# Side-chain swaps in a minibinder for NPr

The target was the phosphocarrier protein NPr from Alphaproteobacteria.

Target sequence: MKKTLDIINRKGLHARASAKFVECVEQFDATAAVTRNGETVSGDSIMGLLMLEAAQGTSIVVTTHGPDGDALCEALEALLADRFGEGE

Starting minibinder: SKSKPEKIADAIKDVKEAVEENLPETEAKRNLIKILDEGIKGTKEEPKKADKYLAIANKNIKKYLKSLQ

Structure prediction before any mutation:
């Protein structure tokens, strides 16, 4: 499954948000590739996600594969829409 | 405008600041911070090895976070 997801939390895809992203990916029998500005990183790499420098107001393209790929993509969409649980 | 080594150093620094701000002072935290500081310094002094420092940081961050759960 492939979706463009908006970064809406104030701090963007910073260290804690990236850790939560990876934690979400690890709960599913699936993989995620994350692309921004032509750069693609693994969704299971905290440091890789940080390298995207996805600030508030930017977007990322998430592509999921595997038996749980669709469920993972929906879970990641919900996680980002919830501002990674950060309240702002 | 930022080079890849600069992006790597900034990413390691981001994790260091989050750990310093949010987690209690323990020997494991102090050891992780030391490793991250070495990675920031190494990336700046040896930019051709930046990918190596990124891998070391990523491995130790994941290990530390798993030790908390």
């Amino acid at each position: 499954m492939k979706k463009t997801l908006d970064i809406i939390n104030r701090k963007g895809l910073h260290a804690r948000a990236s850790a939560k992203f990876v934690e979400c990916v690890e709960q599913f029998d699936a993989t995620a590739a994350v692309t921004r500005n032509g750069e693609t990183v693994s969704g299971d790499s905290i440091m890789g996600l940080l390298m995207l420098e996805a600030a508030q107001g930017t977007s990322i393209v998430v592509t999921t594969h595997g038996p749980d790929g669709d469920a993972l993509c929906e879970a990641l969409e919900a996680l980002l829409a919830d501002r990674f649980g950060e309240g702002e | 405008s930022k080079s890849k080594p600069e992006k790597i150093a900034d990413a390691i620094k981001d994790v260091k600041e989050a750990v310093e701000e949010n987690l209690p002072e323990t020997e494991a935290k102090r050891n992780l911070i030391k490793i991250l500081d070495e990675g920031i310094k190494g990336t700046k002094e040896e930019p051709k090895k930046a990918d190596k420092y990124l891998a070391i940081a990523n491995k130790n961050i994941k290990k530390y976070l798993k030790s908390l759960q």

All structures and binding outcomes described here were computed, not measured.

## Mutant 1: K7L

K7, in the binder's first helix, rested against the target's M51 and E53 and was swapped for leucine. The mutant was predicted to bind about as strongly as the starting design.

L7 kept the contact with E53 but not the one with M51. Neither that methionine contact nor the lysine's positive charge seemed to matter much in this setting. The starting design remained the current lead.

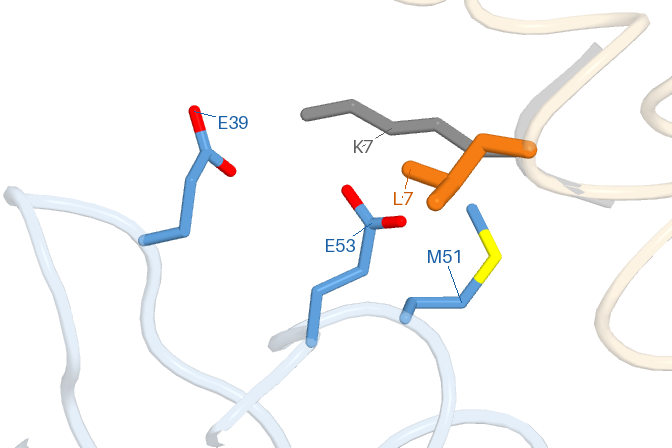
K7L beside target residues E39, M51 and E53, with the old side chain in gray, the new one in orange and the target's residues in blue. Throughout, dashed lines are the polar contacts of just the one model drawn; the text follows the consensus of the predictions, so the two can differ.

## Mutant 2: L54A

L54, in the binder's third helix, lay against the target's M47 and was shortened to alanine. The modelled complex was likely much tighter than with the starting design.

A54 only grazed M47, while the binder's A11 gained a contact with that methionine and its K7 eased away from the target's M51. The leucine may have been crowding M47, so that trimming it let the methionine settle between the binder's helices. L54A was carried forward in the current lead.

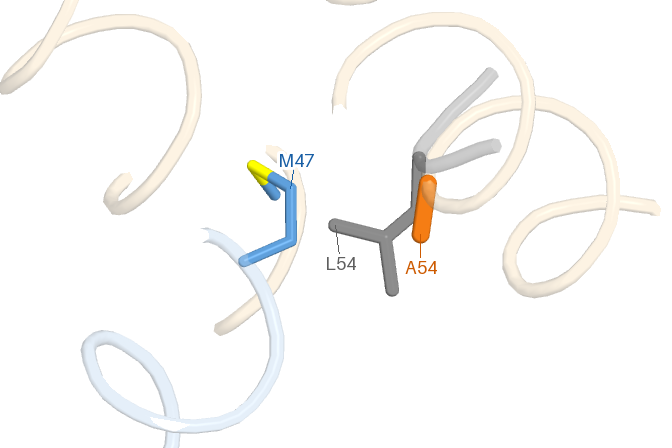
L54A beside the target's M47.

## Mutant 3: A11V

The binder's A11, in helix 1, sat against the target's M47 and L50. Swapping it for valine was predicted to be highly detrimental to binding.

V11 kept those neighbors and also reached the target's M51, but the salt bridge between the binder's K2 and the target's E53 disappeared. A branched side chain was probably too bulky for this close approach and nudged the binder out of position, despite touching more of the target. Alanine stayed.

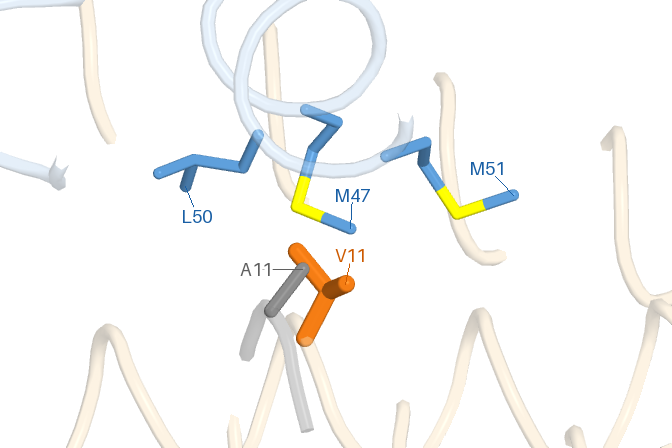
A11V with target residues M47, L50 and M51.

## Mutant 4: A18G

Further along helix 1, the binder's A18 only brushed the target's A15. With glycine in its place, the mutant was expected to bind about as strongly as the current lead.

G18 made no lasting contact with the target. Elsewhere, the binder's D14 and V15 met the target's H14 and A15 respectively, its D10 came near the like-charged target residue E53, and its N58 drew away from the target's S45. These shifts may have offset one another, and the alanine methyl seemed dispensable. The swap was not kept.

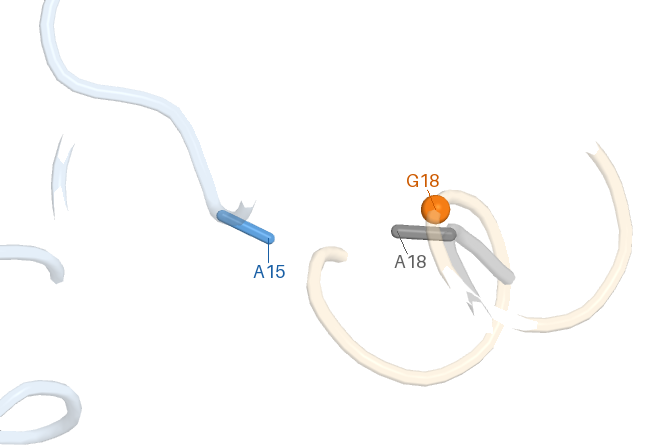
A18G beside the target's A15.

## Mutant 5: V15T

The binder's V15, in helix 1, lightly touched the target's A15 and L50. It became threonine, which has a similar shape but a hydroxyl in place of one methyl. The computed complex was likely far looser than with the current lead.

T15 leaned on the target's M47, and the binder's I61 reached the target's I46. However, M47 lost its contact with the binder's A11 and its backbone hydrogen bond with the binder's N58. A polar group in this greasy patch plausibly disturbed the fit around the methionine. Valine was retained.

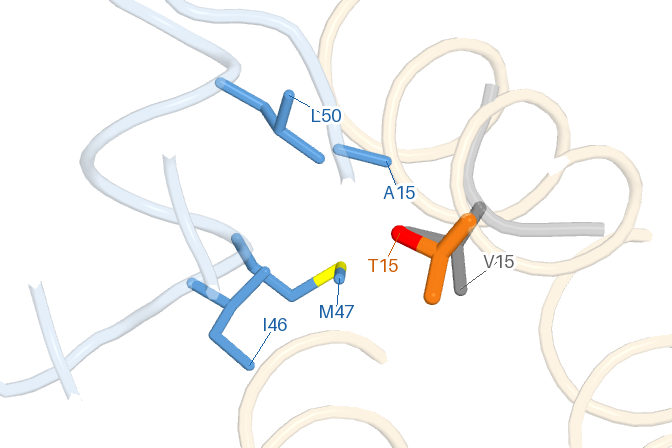
V15T with target residues A15, I46, M47 and L50.

## Mutant 6: N58I

The binder's N58, in helix 3, lay against the target's S45 and M47 and hydrogen-bonded to the backbone of I46 and M47. Replacing it with isoleucine was predicted to harm binding severely.

The mutant could not be placed reliably on the target, so its contacts were unknown. Isoleucine's side chain cannot form hydrogen bonds, and it would probably have covered polar backbone groups without offering them a partner. The current lead was unchanged.

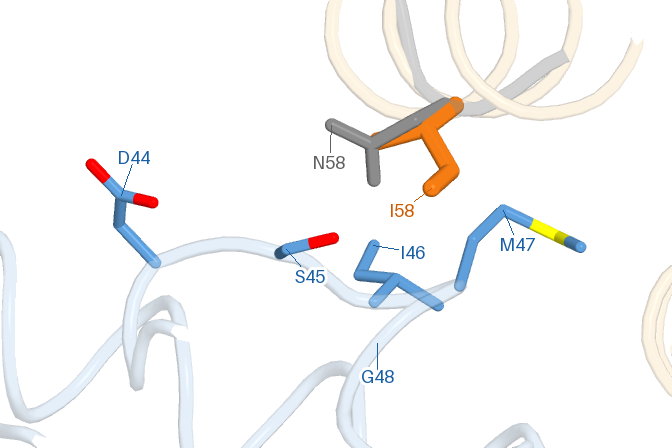
N58I laid onto the earlier design's pose, with target residues D44, S45, I46, M47 and G48.

## Mutant 7: A54T

The binder's A54, in helix 3 and just within reach of the target's M47, was swapped for threonine. In the predictions, this mutant bound about as well as the current lead.

T54 made fuller contact with M47. The binder's D14 also met the target's A15, while its D10 approached the negative charge of the target's E53. There appeared to be room here for a little more than alanine, though filling it brought no net gain. A54 stayed.

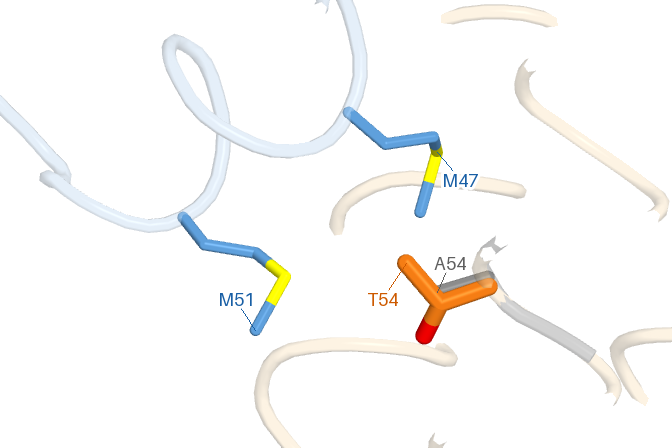
A54T with target residues M47 and M51.

## Mutant 8: K7Y

In the current lead, K7 of helix 1 only skimmed the target's M51 and E53. With tyrosine there, the modelled complex was likely much looser.

Y7 lay against E53, and the binder's I61 gained a contact with the target's I46, neither of which explained so large a drop. One possibility is that a rigid aromatic ring fitted this spot less easily than lysine or leucine had. The swap was dropped.

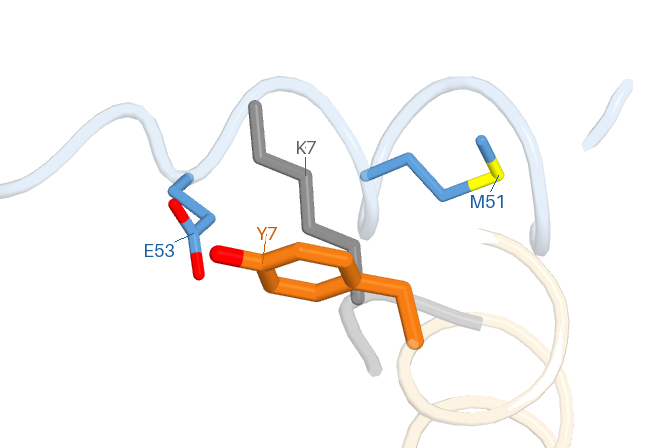
K7Y with target residues M51 and E53.

## Mutant 9: K4I

The binder's K4, near the start of helix 1, rested on the target's M51. An isoleucine here was predicted to be very damaging to binding.

No dependable bound arrangement emerged for this mutant. A hydrophobic residue might look like a natural neighbor for methionine, but the result suggested that lysine supplied something else, perhaps its positive charge or its flexible reach. The current lead stood.

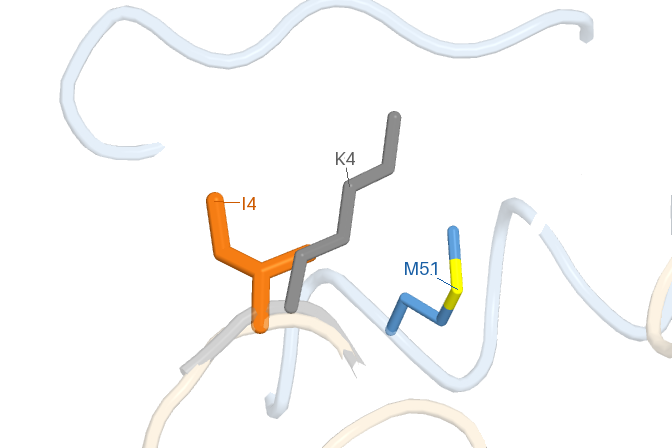
K4I superimposed on the earlier design's pose, beside the target's M51.

## Mutant 10: K7D

The binder's K7, in glancing contact with the target's M51 and E53, was changed to aspartate. The mutant was computed to bind far less strongly than the current lead.

Its position on the target was too uncertain to read contacts from. The swap would have put a short, negative side chain near the target's E53, making repulsion a reasonable explanation. Removing the charge with leucine had been tolerated in the starting design, but reversing it seemed to be another matter. Lysine stayed.

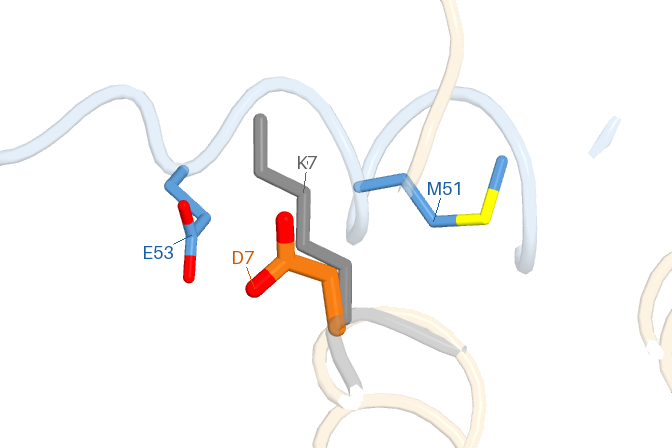
K7D laid onto the earlier design's pose, with target residues M51 and E53.

## Mutant 11: K4R

The binder's K4, lying against the target's M51, was swapped for arginine. The predicted complex was likely tighter than with the current lead.

R4 made only light contact with the target's E39 and M51. Meanwhile, the binder's D10 moved near the target's E53, and its N58 no longer pressed on the target's S45. These contacts did not clearly account for the gain, though arginine's longer reach may have carried the positive charge closer to E39. K4R joined L54A in the current lead.

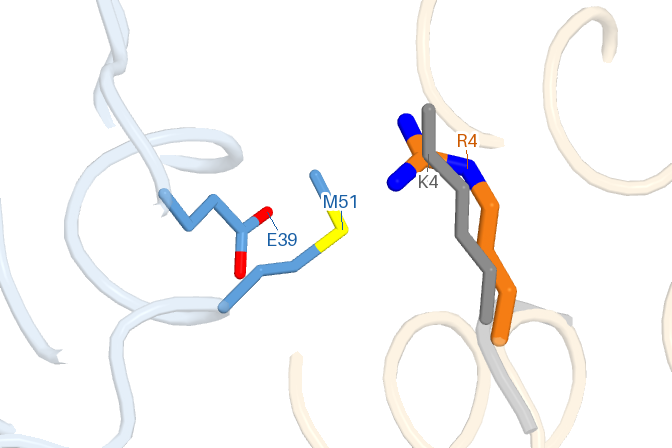
K4R with target residues E39 and M51.

## Mutant 12: K7R

With R4 in place, the binder's K7 sat against the target's E53. Changing this lysine to arginine as well was predicted to be neutral for binding.

R7 formed a salt bridge with the target's E39 and a hydrogen bond to the backbone of its M51, and the binder's N58 regained contact with the target's S45. Polar groups give up interactions with water when they pair, so the new bonds may only have broken even. K7 was retained.

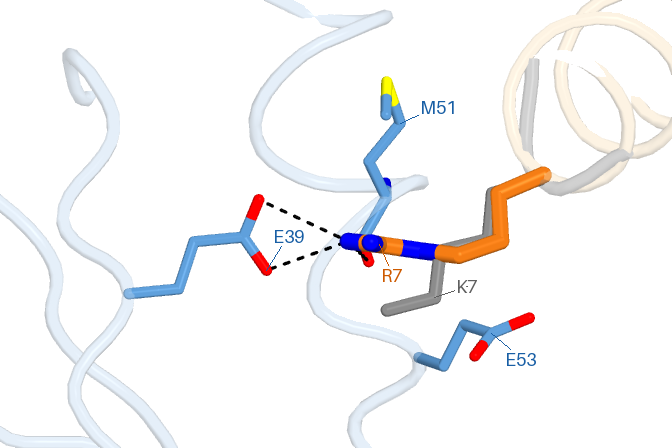
K7R with target residues E39, M51 and E53.

## Mutant 13: K62M

The binder's K62, in helix 3, formed a salt bridge with the target's E26 and a hydrogen bond to the backbone of its D44. The methionine mutant was expected to bind about as strongly as the current lead.

M62 gave up those polar links and nestled against the target's V22 and I46. Hydrophobic contact apparently made up for what was lost, suggesting that this part of the target could be engaged either way. The swap was not carried forward.

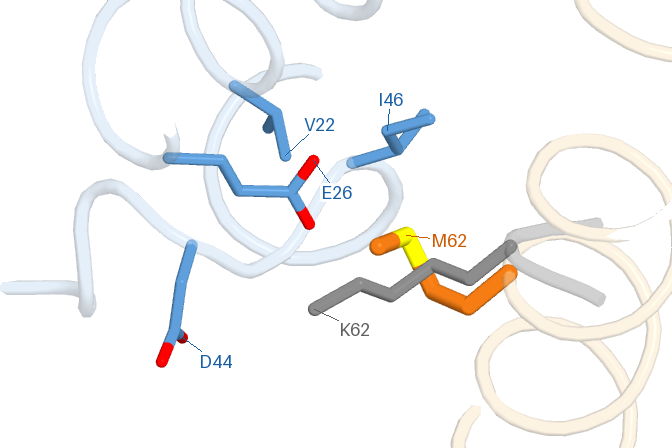
K62M with target residues V22, E26, D44 and I46.

## Mutant 14: A54N

The binder's A54, which just grazed the target's M47, became asparagine. The modelled complex was likely looser than with the current lead.

N54 pressed on M47, and the binder's R4 settled onto the target's M51. The binder's N58 traded its hydrogen bond to the target's I46 backbone for one to S45, and its K62 lost the salt bridge with the target's E26. Asparagine branches at the same point as leucine and is more polar than threonine, so it may have both crowded the methionine and suited it poorly. Alanine stayed.

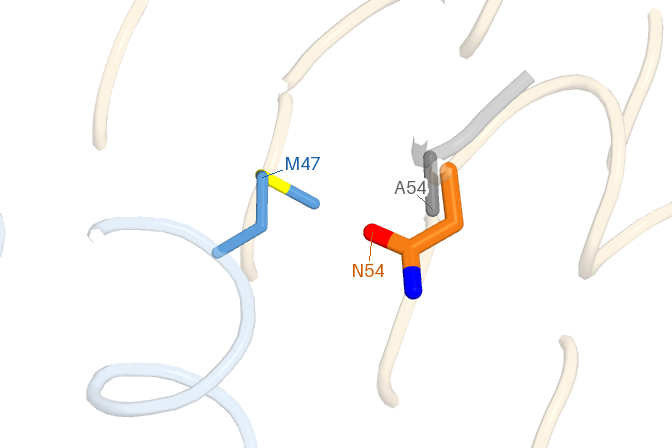
A54N beside the target's M47.

## Mutant 15: R4E

The binder's R4, lightly touching the target's E39 and M51, was swapped for glutamate. This charge reversal was predicted to be strongly detrimental to binding.

E4 lay against M51, and the binder's D10 moved away from the target's E53. Neither change looked harmful in itself, so the likelier cause was a negative charge facing E39. Together with the isoleucine and arginine results, this pointed to a preference for positive charge at position 4. R4 was kept.

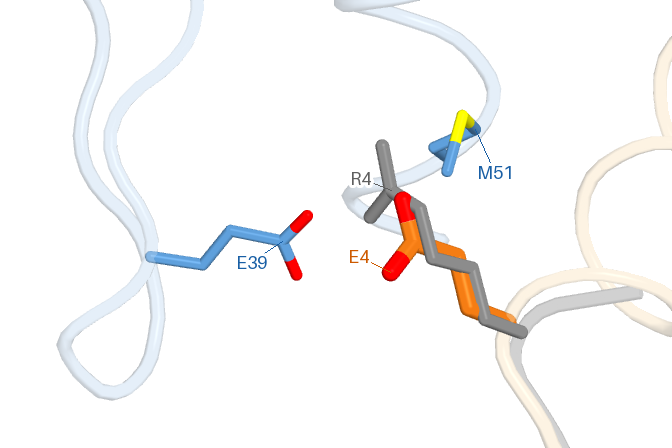
R4E with target residues E39 and M51.

## Mutant 16: I61L

The binder's I61, in helix 3, leaned on the target's M47 and was replaced by its isomer leucine. The mutant was predicted to bind less strongly than the current lead.

L61 contacted the target's I46 instead of M47. With size and greasiness essentially unchanged, shape was the probable cause, as moving the branch point seemed to turn the side chain away from the methionine. Isoleucine remained.

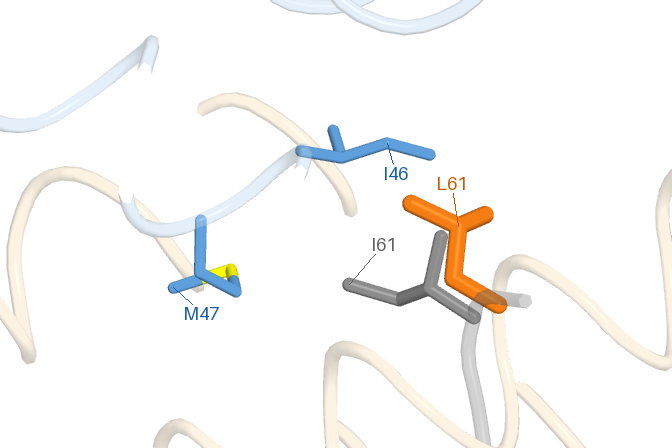
I61L with target residues I46 and M47.

## Mutant 17: N58E

In the current lead, N58 of helix 3 touched the target's M47 and hydrogen-bonded to the backbone of I46 and M47. With glutamate in its place, the computed complex was likely tighter.

E58 preserved those interactions, added a hydrogen bond to the target's S45 and fitted against S45 and I46. The target's I46 and M47 begin a helix, where free backbone NH groups tend to welcome a negative charge, so the carboxylate probably capped that helix. This apparently outweighed the loss of the binder's I61 contact with M47 and of its K62 salt bridge with the target's E26. N58E was kept.

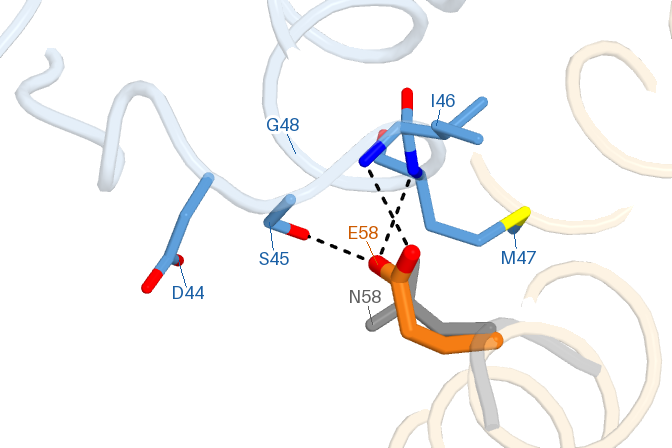
N58E with target residues D44, S45, I46, M47 and G48.

## What NPr wants from a binder

The best design overall was K4R/L54A/N58E, predicted to bind far more strongly than the start.

Final sequence: SKSRPEKIADAIKDVKEAVEENLPETEAKRNLIKILDEGIKGTKEEPKKADKYAAIAEKNIKKYLKSLQ

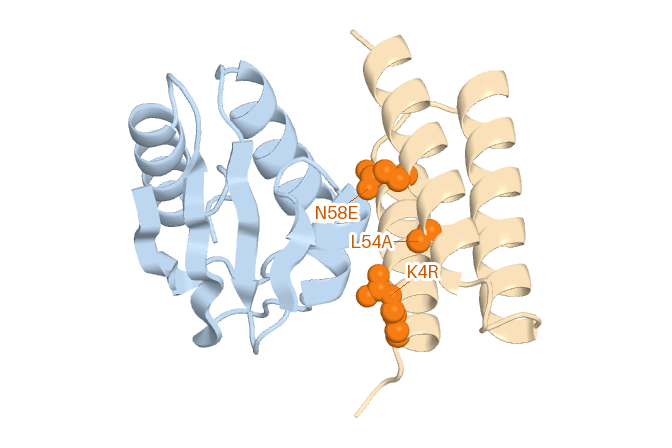
The whole final complex, with the target in pale blue, the binder in pale orange and the side chains of K4R/L54A/N58E as orange spheres.

The predictions favored a close but uncrowded hydrophobic fit around the target's M47, L50 and M51, supplied in the final model by the binder's I8, A11 and I12. Small side chains did best at binder positions 11 and 54: alanine over valine at 11, and alanine or threonine over leucine or asparagine at 54. Nearby, valine was preferred to threonine at 15, and isoleucine to leucine at 61.

At binder position 58, they favored a hydrogen-bond acceptor facing the target's S45 and the backbone of I46 and M47. Glutamate did better than asparagine, and hydrophobic isoleucine did far worse.

Near the target's acidic E39 and E53, the predictions favored positive charge, especially arginine at binder position 4. In the final model, the binder's R4 and K7 paired with E39, and its K2 with E53. Position 7 also tolerated leucine or arginine, and elsewhere on the binder, 62 accepted methionine and 18 accepted glycine. The side chains to avoid near the acidic patch were acids at 4 or 7, isoleucine at 4 and tyrosine at 7. Across the interface, extra contacts alone were a poor guide to predicted binding, which seemed to depend more on matching size, shape and charge to each spot.